A binder at this site has to cover a mixed surface, where exposed hydrophobic side chains lie among acids and bases on a few strands and their neighbouring loops. The chemical problem is to bury the nonpolar groups while leaving each nearby charge with a partner or with access to water.

The target is a bacterial C-type lysozyme inhibitor domain-containing protein, possibly just one domain of it: MKKFLVSSLAAFAAVAMLSGCHAHKSESANKAQITKSEAEVIKFTGVNDPKYVVRLSSTDKFNTAVLEDSKGHKINLKNAVTASGVRLANDDIGTEITFKRGEGILNLAKGGEDIFLRYDE

The starting binder is a nanobody: QVQLVEYGGGSVQAGGYLRLSCVASGSSSTFYLMGWYRQAPGKERELVASINFFRDTEYADSVKGRFTISRDNAKNTVYLQMNSLKPEDTAVYYCAAQPSRRNPGYYWGQGTQVTVSS

In silico complex, binder last:
Amino acid sequence: MKKFLVSSLAAFAAVAMLSGCHAHKSESANKAQITKSEAEVIKFTGVNDPKYVVRLSSTDKFNTAVLEDSKGHKINLKNAVTASGVRLANDDIGTEITFKRGEGILNLAKGGEDIFLRYDE
Amino acid sequence: QVQLVEYGGGSVQAGGYLRLSCVASGSSSTFYLMGWYRQAPGKERELVASINFFRDTEYADSVKGRFTISRDNAKNTVYLQMNSLKPEDTAVYYCAAQPSRRNPGYYWGQGTQVTVSS
């Protein structure tokens, strides 16, 4: 599984740099930044089209994720029930991806074709 | 236009083994589900084993522990290792492939005879 670190420094406009808040607020902000600064990214390629690329990123261990592909799709997904592996779906438009053991299957829309993918574990 | 070709059928004595293979070719080289069915004279065709793209497997109760299904996604090939064969395993064995989990329908091979004698 290929992972990219994404540092997300939340704007703490309410952080008073003067005094009094630094220990507790700084530690909470550092925890929040550390917790939210790393994104897990999985890069998939098409089994039948090696130029087709899908990037799946998450900051919450794939409870939610963003799917972006090399054809311009950008789709928010949520974890979904599956018997095996990881399944993420957008129930509004019918997008789903299931992946396990270096293999993946993506459907971009309800009734759409299976897009067979692979990734490095 | 998908074609499935089975290999490895034949005759063996009870307790013996055979390995079947099925090679898929056609416009699409990737299938969601591949598997083996069998049909003995006077009986309905029944599932023996199936394996999906993620290599999750399913077996008929009558073959669990004796048969092992596997697949090579790069070669579009599915295999059935058949151990501890019994006369009851005598049948024509058919390869089947389902291209998509969302669209029902199977492609079928021509079948290969397996005969297990006592």

Residues are numbered sequentially along each chain, without an antibody numbering scheme. All structures and binding changes described here are a model's predictions, not experimental observations.

At the start, the binder's CDR2 lays F53 and F54 against the target around I105, with R55 and D56 pairing with charges nearby. From CDR1, T30 and Y32 reach target N48, F116 and I105, while CDR3 meets target E96, N107 and D114. Each candidate is compared with the working design, the best one so far.

S100Q+R101S gives a predicted gain. The binder's S100 hydrogen-bonds to target D114, whereas the longer glutamine lies against E113 and D114 and bonds to the D114 backbone. Binder S101 gives up arginine's contacts with target E96, T98, I105 and N107, but keeps the backbone bond to D114 and adds another hydrogen bond there. Binder D56 loses its bond to target S84. A closer fit along the D114 loop may outweigh these losses, though neither swap is tested alone. Both enter the working design.

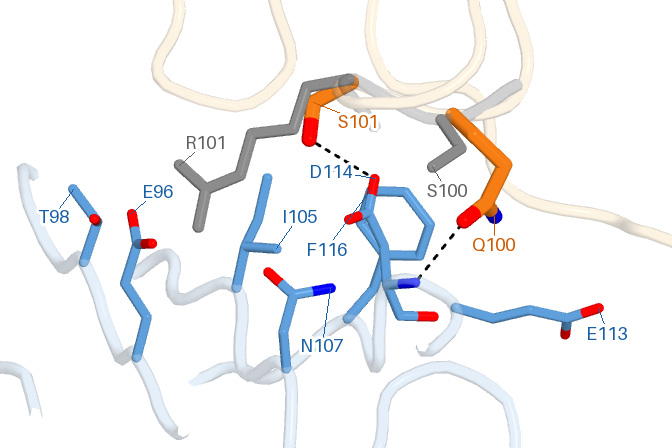
S100Q+R101S is shown near target E96, N107, E113 and D114, with old side chains in gray, new ones in orange and target residues in blue. Here and below, any dashes link polar atoms that lie close in one sampled model; the text follows the consensus of the predictions, so the two can differ.

S28A+R55Y is predicted to strengthen binding. Binder position 28 makes no lasting target contact with either residue. At 55, tyrosine replaces a salt bridge to target E103 with a hydrogen bond and still rests against that glutamate. Binder S29 loses a bond to target N48, and binder F54 and D56 lose polar links to target R101. A neutral ring may suit a spot so near the target's K100 and R101 better than a positive charge does. Both swaps are carried forward.

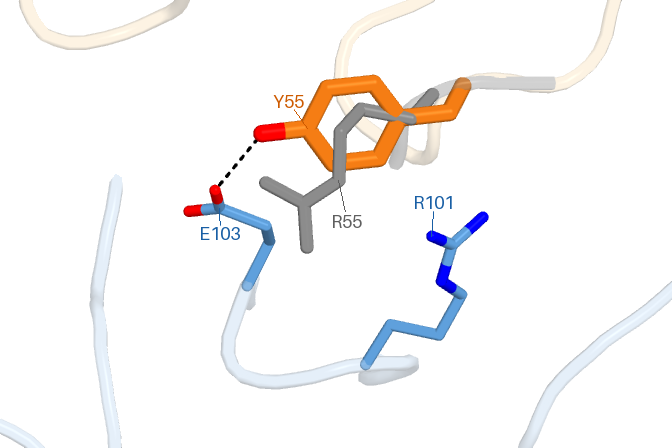
R55Y is shown beside target R101 and E103.

S101D+R102K produces a large predicted loss. Binder D101 retains only the backbone bond to target D114 and brings a negative charge close to that acid. Binder R102 forms a salt bridge with target E96 and lies against N107, but lysine only grazes them. Binder Q100 also leaves target E113. Charge repulsion and the missing bridge are both plausible causes.

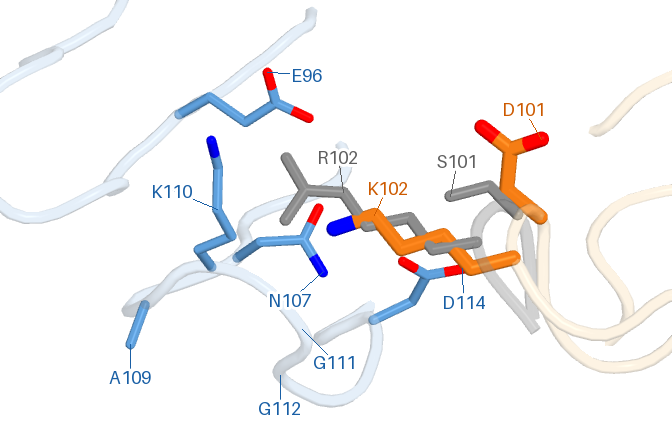
S101D+R102K is shown with target E96, N107 and D114.

Y32W+S101G comes out far behind in the prediction. Binder Y32 spans target I105 and F116, while the bulkier tryptophan touches only I105. Glycine at binder 101 keeps the backbone bond to target D114 but has no hydroxyl for the other bond, and may also loosen CDR3.

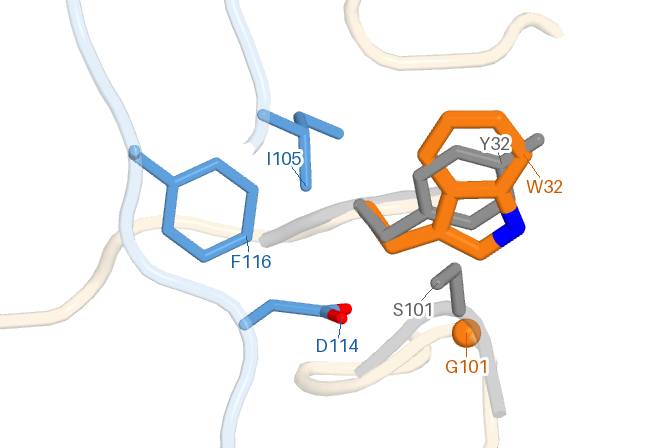
Y32W+S101G is shown against target I105, D114 and F116.

T30F+D56E is a poorer predicted binder. Phenylalanine at binder 30 sits against target V47, N48 and F116, but cannot make threonine's hydrogen bond to N48. Binder E56 preserves aspartate's bond to target S84 and its bridge to K100. The added nonpolar contact may not repay the lost bond, or the longer acid may carry a cost that the contacts do not reveal.

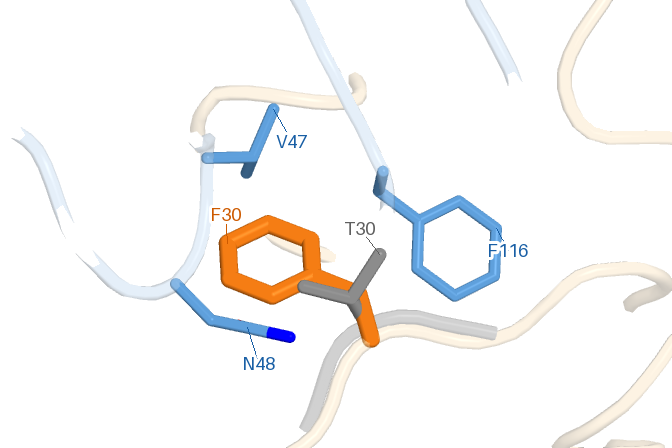
T30F is shown near target V47, N48 and F116, with the old binder laid onto the new pose.

F53S+Q100Y is predicted to weaken binding sharply. The model cannot place this candidate reliably, so only the old contacts offer clues. Binder F53 covers target E103, I105 and F116, a surface too broad for serine, and tyrosine may fit poorly where binder Q100 follows target E113 and D114.

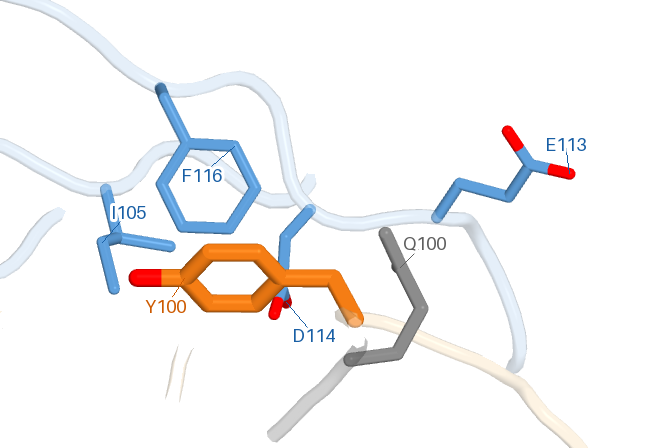
Q100Y is shown near target E113, D114 and F116, with the variant laid onto the earlier design's pose.

D56G+R102D also brings a large predicted loss, and its binding geometry is uncertain. Glycine removes the binder carboxylate that engages target S84 and K100. Aspartate at binder 102 puts an acid where arginine pairs with target E96. Giving up salt bridges in both CDR2 and CDR3 is a likely explanation.

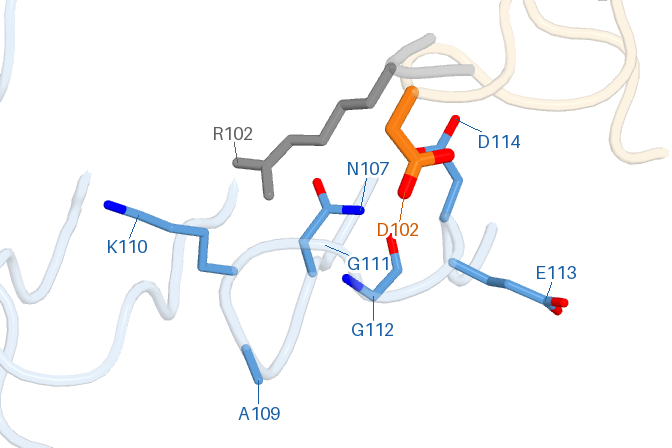
R102D is shown near target N107, E113 and D114, with the variant laid onto the earlier design's pose.

Y32I+P99I falls far behind in the prediction. Binder I32 still reaches target I105 and F116, and position 99 is marginal to the interface with either residue. The clearer change is at binder R102, which leaves target E96 and N107 for G111. Proline restricts the backbone, so its removal may let CDR3 rearrange, although the smaller side chain at 32 could contribute too.

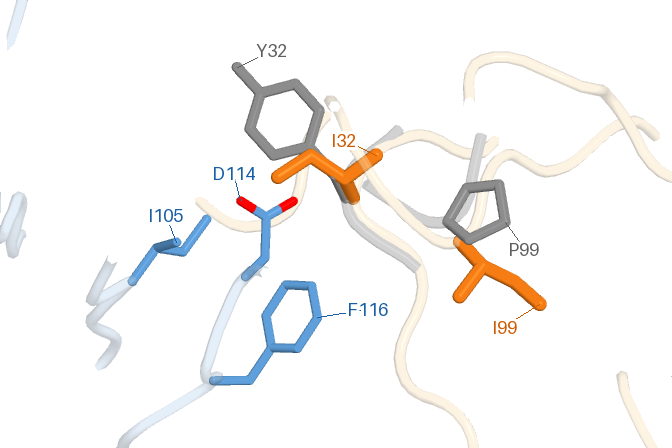
Y32I+P99I is shown with target I105, D114 and F116.

S101R+Y106L is a better predicted binder. The restored arginine at binder 101 keeps the backbone bond to target D114, lies across I105 and hydrogen-bonds to N107. Its salt bridge now goes to D114, where in the starting design it went to E96. Binder R102 loses its contact with target N107, and neither residue at binder 106 engages the target consistently. Arginine's long nonpolar stem and charged tip seem well matched to this mixed surface, though an indirect effect of L106 remains possible. The working design takes both swaps.

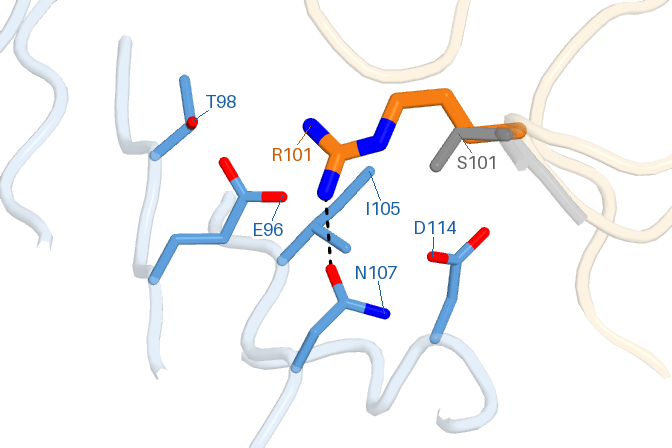
S101R is shown among target E96, T98, I105, N107 and D114.

F53V+E58N leads to a large predicted loss. Of the target residues under binder F53, valine keeps F116 and loses E103 and I105. The pose shifts: binder F54 leaves target T98 and F99 and picks up V47 and F116, binder T30 comes off F116, and binder S29 bonds to target E113. Binder position 58 has no persistent target contact before or after, so the missing ring is the likelier cause.

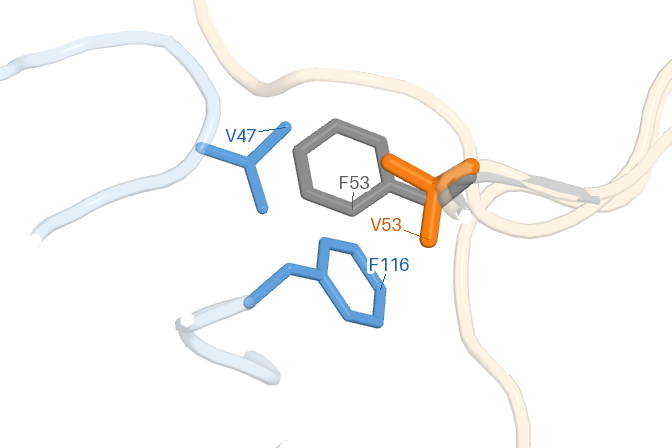
F53V is shown with target V47 and F116, with the old binder laid onto the new pose.

Y32W+Y55A is predicted to weaken binding. Tryptophan at binder 32 again keeps target I105 and misses F116. Binder Y55 rests on target R101 and E103 and hydrogen-bonds to E103, whereas alanine merely brushes that arginine. Binder D56 loses its bond to target S84. Binder R101 gains contact with target D114, apparently too little to compensate.

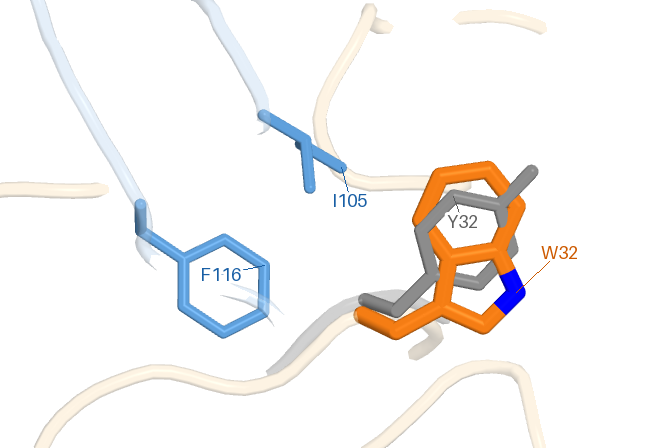
Y32W is shown beside target I105 and F116.

F31P+F53N is a much poorer predicted binder, for which the model settles on no dependable arrangement. Binder F31 has only a glancing contact with target F116, but proline could distort CDR1. Asparagine at binder 53 offers a small polar group to target I105 and F116, probably a poor substitute for the ring.

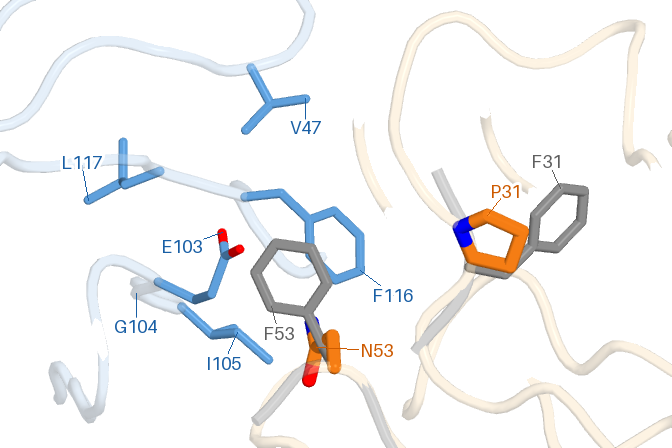
F31P+F53N is shown near target E103, I105 and F116, with the variant laid onto the earlier design's pose.

D56E+R101V comes out behind in the prediction. Binder E56 once more keeps the links to target S84 and K100. Binder V101 touches target I105 and D114 and retains the backbone bond, but cannot supply the D114 salt bridge or the N107 hydrogen bond. The pose moves, and binder Y55 leaves target R101. The missing polar tip may explain the result, but D56E is in both this losing pair and an earlier one, so it may share the cost.

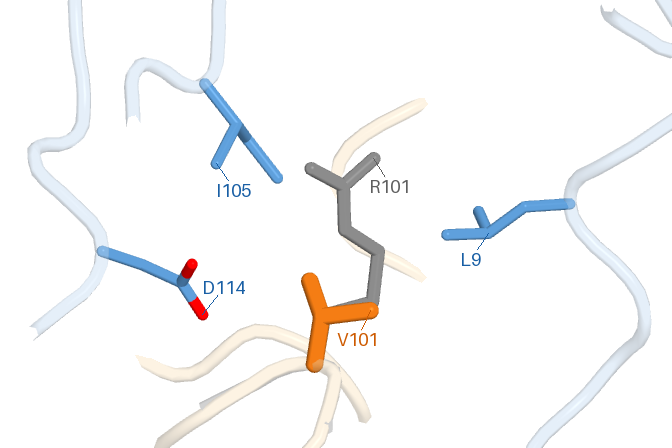
R101V is shown with target I105 and D114, with the old binder laid onto the new pose.

F53L+Y55D results in a large predicted loss. Binder L53 reaches the same target residues as phenylalanine, but binder D55 loses target E103 and scarcely meets the neighbouring arginine. As the pose shifts, binder T30 loses target N48, Y32 loses F116, and F54 loses G104. An acid near E103 may be repelled, and leucine may fill the space less well than a flat ring.

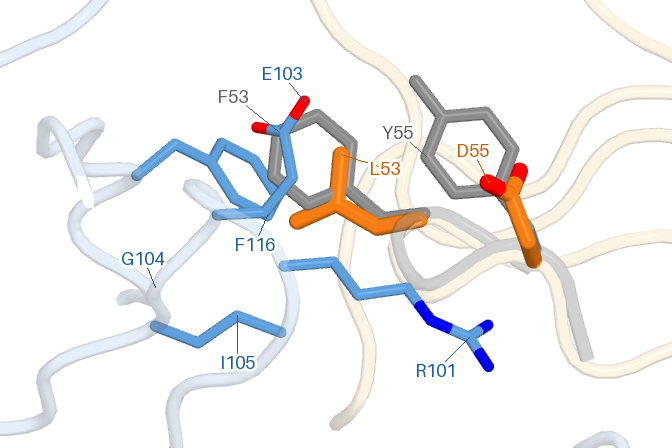
F53L+Y55D is shown near target R101, E103, I105 and F116, with the old binder laid onto the new pose.

F53R+F54W is predicted to weaken binding greatly, and no trustworthy complex emerges. Arginine at binder 53 would bring a charge onto target I105 and F116. Binder F54 nestles against target T98, F99, K100, E103, G104 and I105, where tryptophan may be too large.

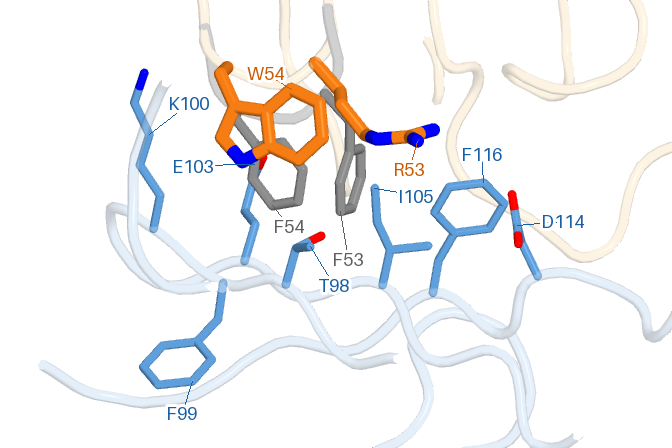
F53R+F54W is shown near target T98, K100, I105 and F116, with the variant laid onto the earlier design's pose.

F54S+R102L ends far behind in the prediction, with its placement on the target unresolved. Serine would leave most of binder F54's space empty, and leucine cannot replace the salt bridge from binder R102 to target E96. Either change could be responsible.

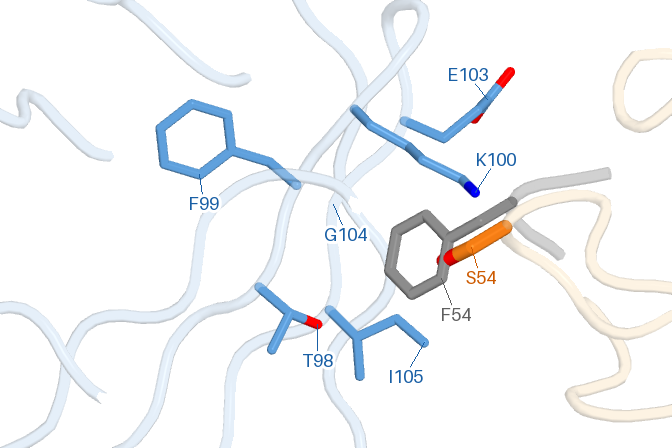
F54S is shown with target T98, F99, K100, E103, G104 and I105.

The best design overall carries S28A+R55Y+S100Q+Y106L, with binder position 101 back at its original arginine. It is a far better predicted binder than the start, and its interface is modelled with confidence.

Its sequence is: QVQLVEYGGGSVQAGGYLRLSCVASGSASTFYLMGWYRQAPGKERELVASINFFYDTEYADSVKGRFTISRDNAKNTVYLQMNSLKPEDTAVYYCAAQPQRRNPGLYWGQGTQVTVSS

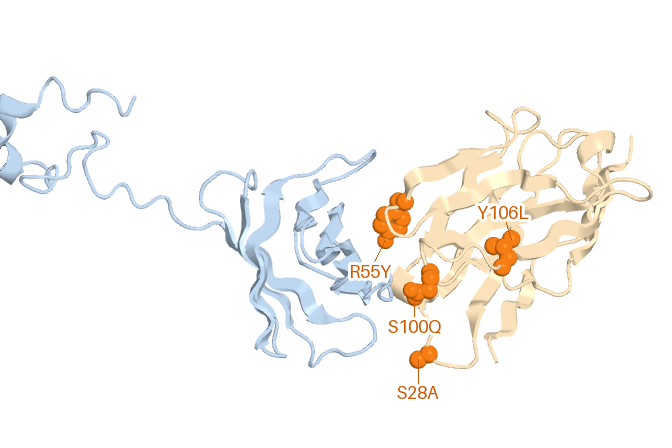
The whole final complex is shown with the target in pale blue, the binder in pale orange and the side chains that differ from the start as orange spheres.

The predictions favor an aromatic centre over target I105 and F116 and the adjoining stretch from T98 to G104, supplied by binder Y32, F53 and F54. Around it, they favor tyrosine at binder 55 against target R101 and E103, aspartate at 56 for target S84 and K100, and threonine at 30 for target N48. Framework N73 adds a hydrogen bond to target E103. In CDR3, the preferred set is glutamine at 100 along target E113 and D114, arginine at 102 for target E96, and arginine at 101 for target I105, N107 and D114, although serine at 101 also appears in an improved design.

Because the swaps come in pairs, the cautions about single positions are inferences. The predictions argue against replacing the phenylalanines at binder 53 and 54, enlarging Y32 to tryptophan, or removing P99, which may shape CDR3. They also discourage acids at binder 55, 101 and 102, which face target acids, and even the conservative swaps D56E and R102K appear only in candidates predicted to bind less well.